How do you grip a protein surface where greasy side chains sit among long, charged ones? That is the problem posed by this site on a HEPN domain-containing protein from unclassified Euryarchaeota. Its helices and loops mix leucines and alanines with arginines and lysines, and a binder has to cover nonpolar surface without stranding charges away from water.

Target sequence: MARRKSSLAASEEWFRKARRNLRVANANLDAGFVDVAAFYAQQAAEFALKALQIHRTGQFGRIHDLTRLSRELSAPPRILKLAALVTPAYVAARYPDAGGKITRRLAESMMEAARRIVRWVRRQMV

The starting design, a three-helix minibinder of 63 residues: DEDLEDFFELFEKYSRKELEDALSFLKNRAKFFGKRASDKDNAFKDKLFKEFETKFYEKFFLN

Co-folded model of the target and the binder:
């Protein structure tokens, strides 16, 4: 009982931060910081998925591959595809010498994918 | 399938150039994650991005 109650509080905190990351992503997109917007979209999806992981198991790992995280959560193929789209946005923060820039269009698509993942997670937690 | 169509909806209004740029970026980044992901997750991503590429060719080169 006490452990489940503590896990629920932690789960909700992580989910609240996921929604905050979406707001940060949107603000950065509006300001023209496209790669930062995409990064925070990835972080929003990651935090939401980890909120679900905590909700179900009481624990989470440090995984940035959202497809792997989603598969471990038994997410449907629709969510796995969205996770695969968003995961690459993490690369700019970890591997700054990686080729290619995220265009505004792609960042917008990644943000929408992240929103859909966040909505899916909320439905799993009620 | 319906899940794949929902995925392509995210790119519905892209120009040819925008789709080329998106595909190039996604394929390049898949290489960085491939070294640290499972074979199953890599196969899933490879299939998805090949399907993306096929849809792109159908839209702009086979009509």
């Amino acid at each position: 009982m006490a452990r489940r109650k503590s896990s629920l509080a932690a789960s909700e905190e992580w989910f609240r931060k996921a929604r905050r990351n979406l707001r940060v992503a949107n603000a950065n997109l509006d300001a023209g910081f496209v790669d930062v917007a995409a990064f925070y979209a990835q972080q929003a999806a990651e935090f939401a998925l980890k909120a679900l992981q905590i909700h179900r198991t009481g624990q989470f790992g440090r995984i940035h591959d959202l497809t792997r995280l989603s598969r471990e959560l038994s997410a449907p193929p629709r969510i796995l595809k969205l996770a695969a789209l968003v995961t690459p946005a993490y690369v700019a923060a970890r591997y700054p010498d990686a080729g290619g820039k995220i265009t505004r269009r792609l960042a917008e698509s990644m943000m929408e994918a992240a929103r859909r993942i966040v909505r899916w997670v909320r439905r799993q937690m009620v | 399938d319906e899940d794949l169509e929902d995925f392509f909806e995210l790119f519905e209004k892209y120009s040819r150039k925008e789709l080329e740029d998106a595909l190039s970026f996604l394929k390049n980044r898949a290489k960085f994650f491939g070294k640290r992901a499972s074979d199953k997750d890599n196969a899933f991503k490879d299939k998805l991005f090949k399907e993306f590429e096929t849809k792109f060719y159908e839209k702009f080169f086979l009509n």

Every structure and outcome here is computed, and none rests on a binding measurement. Each trial mutates the best design so far, called the parent, and is compared with it. Residues numbered up to 63 below are the binder's, and higher numbers are the target's.

## Trial 1: Two aspartates

What happens with K13D, in the loop after helix 1, and L48D, in helix 3?

Result: The variant ranks far lower than the parent. The backbone of K13 hydrogen-bonds to target R105, which D13 only grazes. L48 rests against target K81, while D48 finds no lasting partner. Acids might seem natural beside basic residues, but neither of these forms a salt bridge.

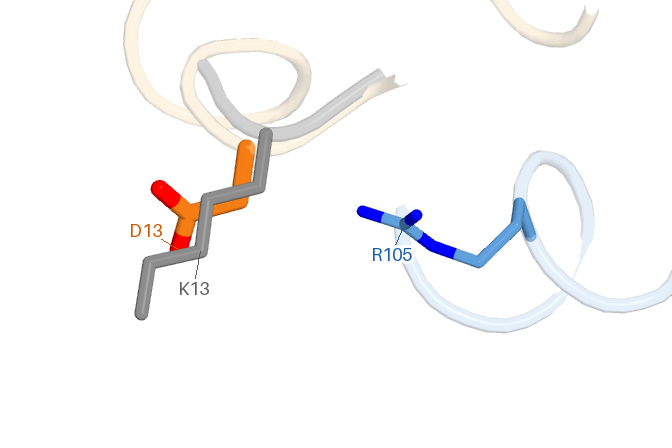
K13D beside target R105, with the old side chain in gray, the new one in orange and the target in blue. The close-ups each come from a single predicted structure, whose polar contacts are dashed; only those that persist from model to model count as bonds in the text.

## Trial 2: Polar for aromatic

How does the binder take F11H in helix 1 with F33T in helix 2?

Result: It scores far below the parent and cannot be placed reliably on the target. In the parent, F11 covers target L85, and F33 lies against T87, Y90 and V91. Smaller, more polar side chains probably suit these largely nonpolar patches poorly, though either mutation could be responsible.

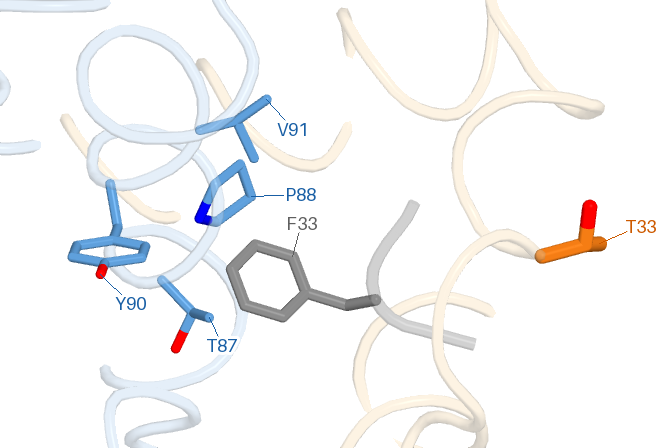
F33T overlaid on the parent's pose, with target T87, P88, Y90 and V91.

## Trial 3: Positions 37 and 49

What about A37Y, in the loop before helix 3, and F49Q, within that helix?

Result: The pair is predicted to be very harmful, leaving no dependable binding geometry. A37 only brushes target D65, as F49 does A84, so the old contacts explain little. Tyrosine may crowd the loop, or F49 may support the binder's own fold.

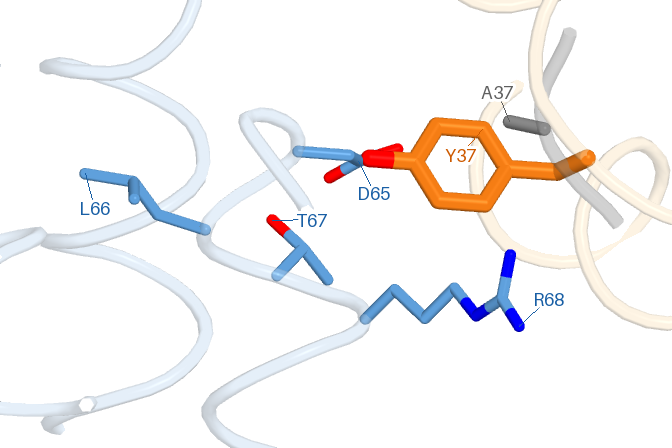
A37Y superimposed on the parent's pose, near target D65, L66, T67 and R68.

## Trial 4: The first loop

What do the neighboring loop mutations K13Q and Y14I do?

Result: The design ranks far lower, and its placement becomes uncertain. The parent's Y14 leans on target R105 and hydrogen-bonds to S109 and the backbone of R105 and L106. Isoleucine has neither ring nor hydroxyl, a plausible cause, although K13Q could also disturb the loop's backbone bond to R105.

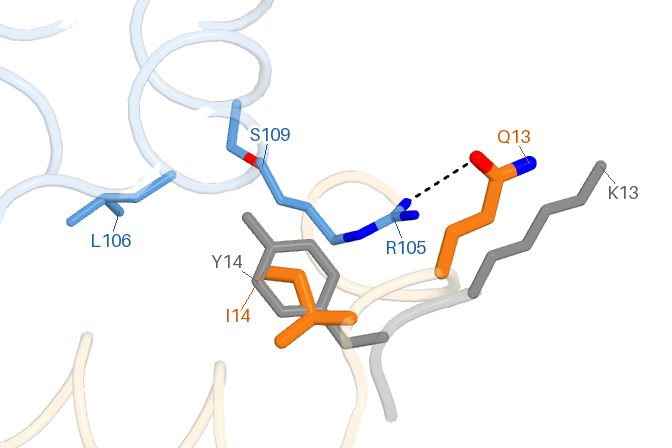
Y14I and K13Q with target R105, L106 and S109.

## Trial 5: Trading bases

Does it matter if helix 2 takes R36K and helix 3 takes K40R?

Result: Predicted affinity is far lower, with no trustworthy pose. R36 has no persistent target contact, while K40 lies against target R71 despite their like charges. A bulkier arginine might aggravate that pairing, but the contacts do not settle why such conservative swaps cost so much.

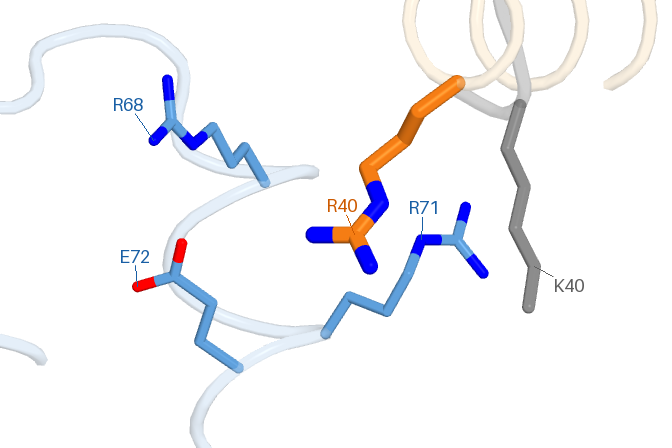
K40R laid onto the parent's pose, with target R68, R71 and E72.

## Trial 6: Neighbors in helix 3

How do F44Y and K45N fare together?

Result: The modelled interface deteriorates. F44 nestles against target T67, L80 and K81, whereas Y44 meets T67 and R71, perhaps because its hydroxyl prefers polar surroundings. N45 replaces a salt bridge to target D65 with hydrogen bonds to D65 and T67. Farther off, binder R29 loses its bonds to the target backbone.

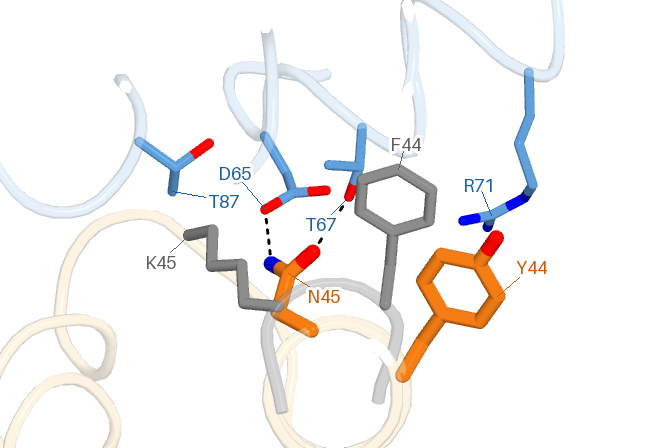
F44Y and K45N with target D65, T67, R71 and T87, the parent overlaid on the new pose.

## Trial 7: Methionine and tyrosine

What follows from F11M in helix 1 and F49Y in helix 3?

Result: This variant scores below the parent. M11 still touches target L85, and Y49 turns a glancing contact with A84 into a hydrogen bond to its backbone. These contacts do not explain the drop, though flexible methionine may cover the leucine less snugly than a ring.

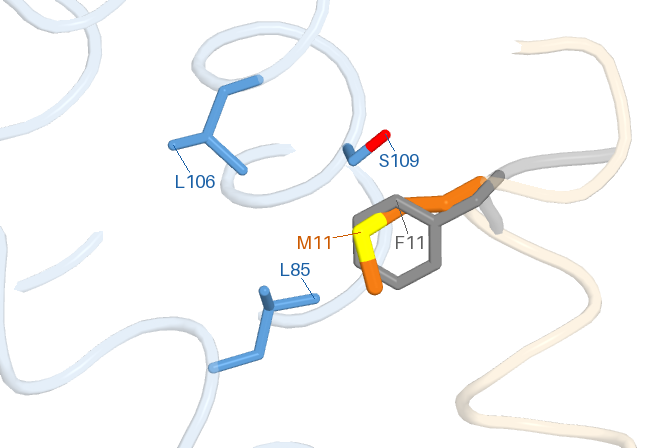
F11M with target L85, L106 and S109.

## Trial 8: Positions 25 and 44

How does the design respond to F25Q in helix 2 and F44K in helix 3?

Result: It ranks far lower and has no convincing docked arrangement. The parent's F25 sits among target K101, I102, L106 and M110, a mostly greasy group that glutamine should match poorly. F44K would also put positive charge near target K81. Both could contribute.

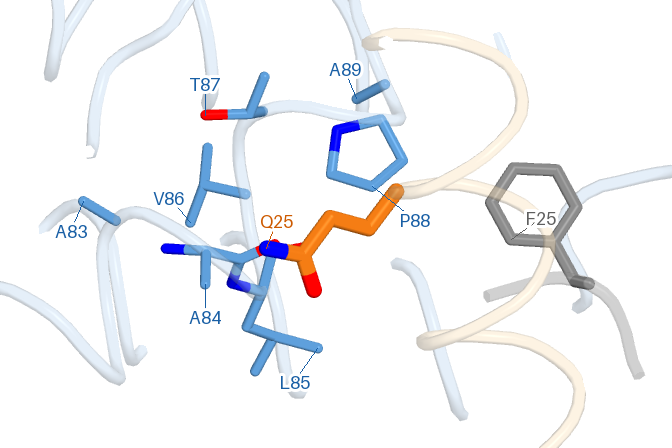
F25Q overlaid on the parent's pose, with target residues A83 through A89.

## Trial 9: Positions 3 and 45

What is the effect of D3E, early in helix 1, plus K45F in helix 3?

Result: The combination is predicted to be very harmful, and the binder's position is unresolved. D3 contacts target R78, and glutamate at least preserves its charge. Phenylalanine cannot keep the K45 salt bridge to target D65, making it the likelier, though unproven, cause.

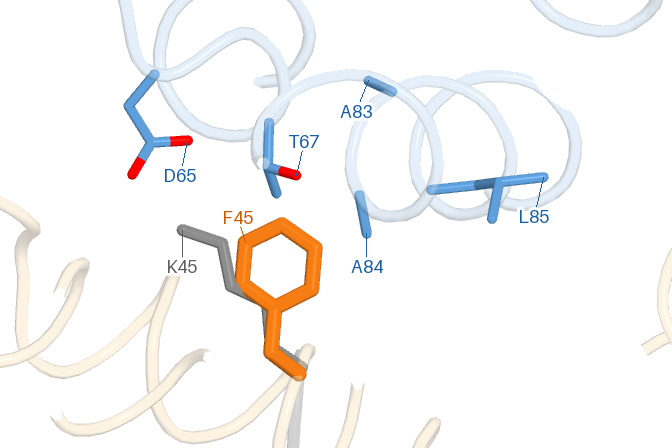
K45F superimposed on the parent's pose, with target D65, T67, A83, A84 and L85.

## Trial 10: A ring and an amide

Where do L4F in helix 1 and A37N in the second loop leave the design?

Result: The modelled interface improves, and this variant becomes the parent. F4 lies against target K81 as leucine did, possibly offering the lysine's carbon chain a broader face. N37 hydrogen-bonds to target D65, which alanine hardly reached. The trial cannot divide the credit between them.

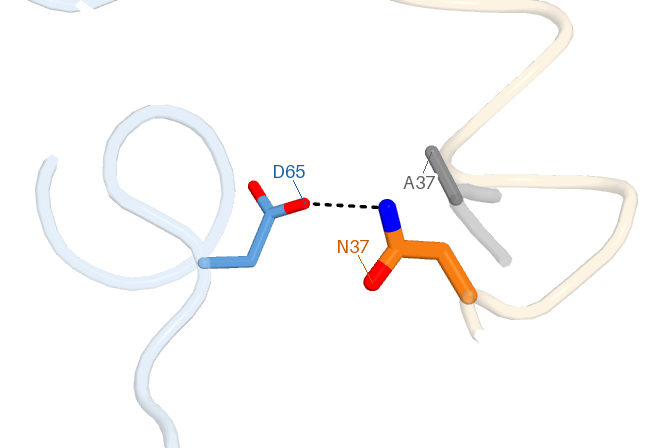
A37N beside target D65.

## Trial 11: Farther along helix 3

What does E53Y do on its own?

Result: It ranks higher and is carried forward. Neither glutamate nor tyrosine holds a steady contact with the target, and binder N37 loses its bond to D65, so the contacts do not account for the gain. An effect within the binder is possible.

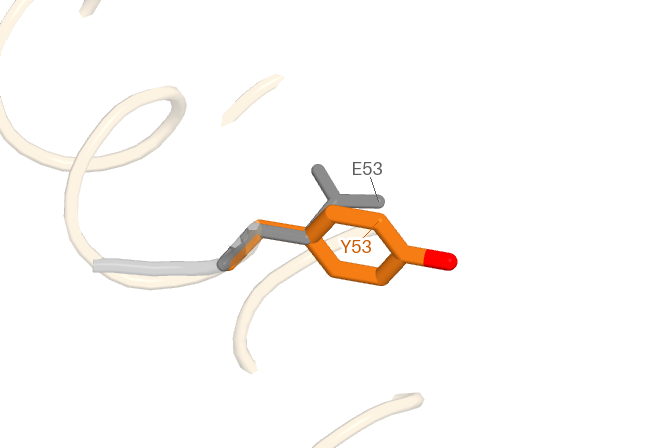
E53Y, with no target residue near enough to draw.

## Trial 12: Tryptophan in helix 2

How does the single mutation R29W fare?

Result: The variant scores far below the parent. R29 touches target P88 and hydrogen-bonds to the backbone of A98 and G99. W29 spreads across P88, V91, A92, A98 and G99 and keeps a bond to G99, which looks attractive locally. However, binder D3 leaves target P77 and D6 loses its salt bridge to R78, so fitting the ring may unsettle helix 1 in this parent.

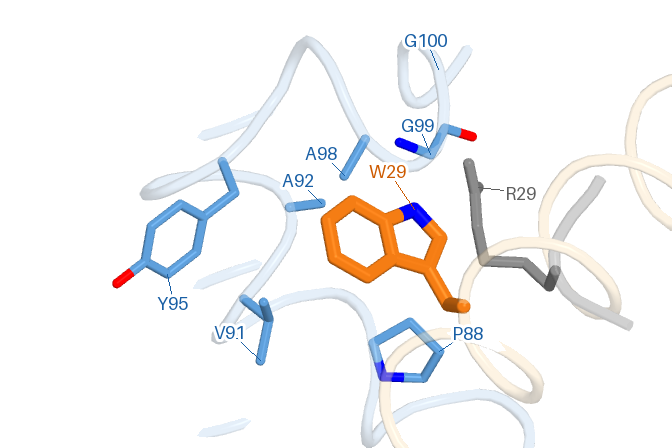
R29W among target P88, V91, A92, Y95, A98, G99 and G100.

## Trial 13: Positions 29 and 37

What if R29W comes with N37A, restoring the loop's original alanine?

Result: Predicted affinity is higher, and this becomes the parent. W29 covers the same target residues as in trial 12, but now hydrogen-bonds to the backbone of G100, and helix 1 keeps its contacts.

The two tryptophan variants differ only at position 37, so that residue separates a large loss from a gain. Yet neither the parent's N37 nor the new A37 steadily touches the target. Perhaps alanine lets the loop position the helices so that the large ring fits.

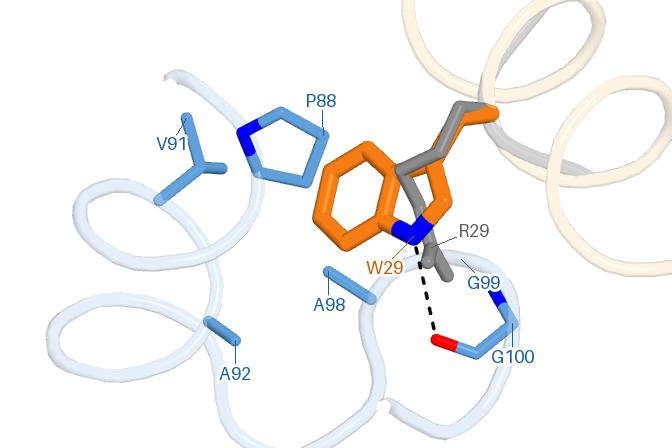
R29W with target P88, V91, A92, A98, G99 and G100.

## Trial 14: Methionine in helix 1

What changes with L10M?

Result: The two designs rank about equally, so the parent stays. L10 contacts target L82, E112 and A113, and its backbone bonds to S109. Methionine keeps all this and reaches L85 and R116 as well, while binder F25 slips off I102. A wider reach need not mean a better fit.

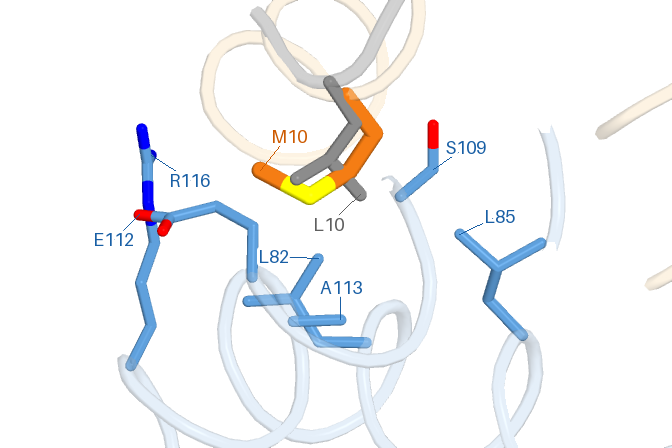
L10M with target L82, L85, S109, E112, A113 and R116.

## Trial 15: A longer acid

Does D21E in helix 2 make a difference?

Result: It is predicted to be harmless but brings no clear gain, and D21 is retained. Both acids merely skim target T103, so the extra carbon apparently has little to act on.

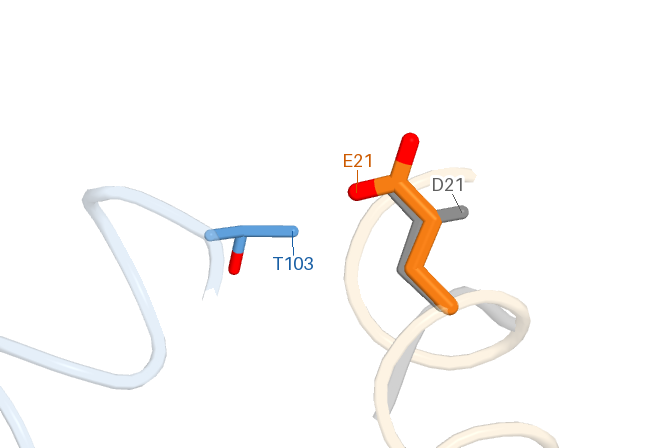
D21E near target T103.

## Trial 16: Positions 14 and 28

What comes of Y14Q in the first loop and N28S in helix 2?

Result: The modelled interface deteriorates sharply. Q14 preserves tyrosine's hydrogen bonds to target S109 and the R105 backbone, while S28 touches G99 but no longer G100. Binder D6 also loses its hold on target R78 and L82. Together with trial 4, this suggests that the ring at 14 matters, although neither trial isolates it.

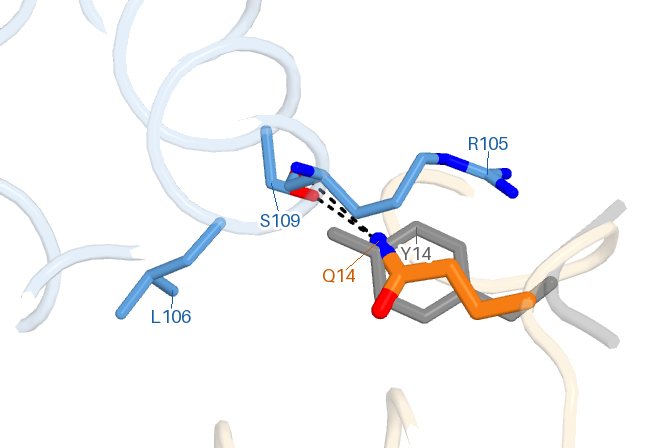
Y14Q with target R105, L106 and S109.

## Trial 17: Two sites in helix 1

How does the reversion F4L combine with E9Y?

Result: The design falls far below the parent in rank. L4 does not maintain the contact F4 makes with target K81. Y9 still lies against target R116 but, being neutral, gives up glutamate's salt bridge. Either loss could underlie the drop.

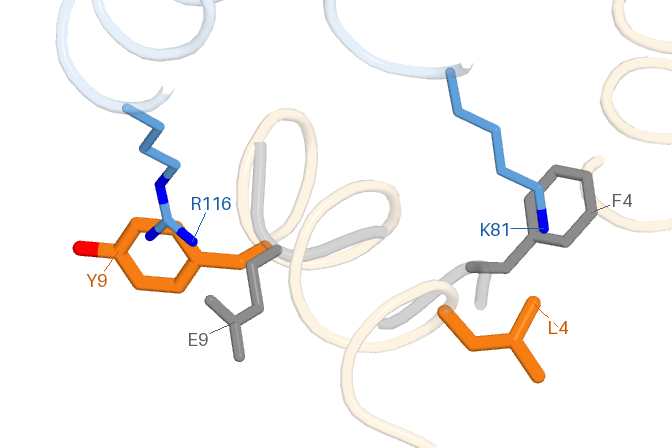
E9Y and F4L with target K81 and R116.

## Trial 18: Two sites in helix 2

What happens with E18V and F25Y?

Result: Predicted affinity is far lower, and no reliable complex emerges. Valine cannot reproduce the salt bridge from E18 to target R105. Tyrosine would bring a hydroxyl into the mostly nonpolar pocket of target P88, G100, I102, L106 and M110, where it may lack a partner. The two effects cannot be separated here.

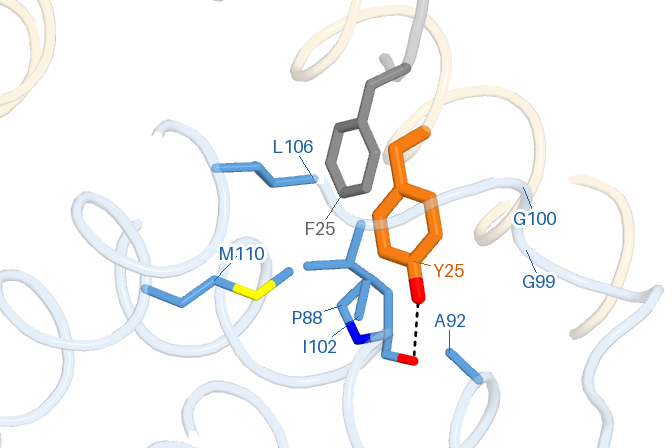
F25Y with target P88, A92, G99, G100, I102, L106 and M110.

## The overall best design

The design from trial 13 ranks far higher than the start, and its interface is predicted with confidence. It carries L4F, R29W and E53Y, with position 37 back at alanine.

Final sequence: DEDFEDFFELFEKYSRKELEDALSFLKNWAKFFGKRASDKDNAFKDKLFKEFYTKFYEKFFLN

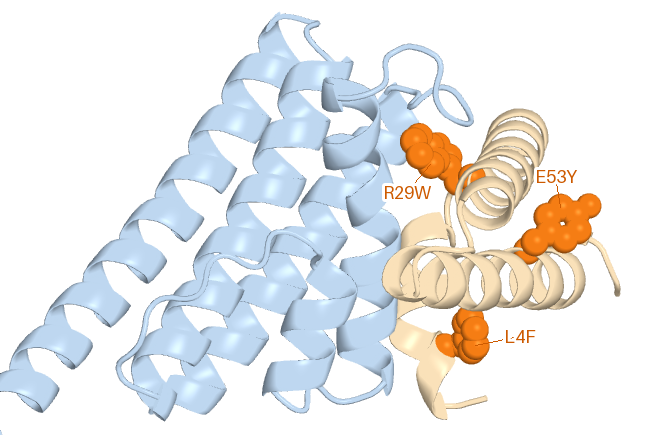
The whole final complex, with the target in pale blue, the binder in pale orange and the side chains changed by L4F, R29W and E53Y as orange spheres.

## What this target wants

The predictions favor a nonpolar, largely aromatic binding face. F25 fills the pocket around target I102, L106 and M110, and W29 covers P88, V91 and A92 while bonding to the adjacent loop. F7 and F11 cover target L85, and L10 meets L82, where methionine does about as well. F4, F44, F49 and F52 share the patch formed by target L80, K81 and A84.

Around that face, they favor matched polar partners: acids at 6, 9 and 18 for target R78, R116 and R105, lysine at 45 for D65, and tyrosine at 14 against R105 and S109. Most of these assignments rest on modelled contacts or paired mutations, so individual contributions remain inferences.

The predictions argue against making the contact phenylalanines more polar, removing salt bridges, or adding acids simply because a base is nearby. They also reward residues with no steady target contact: tyrosine is preferred to glutamate at 53, and tryptophan at 29 is favored with alanine at 37 but strongly disfavored with asparagine there.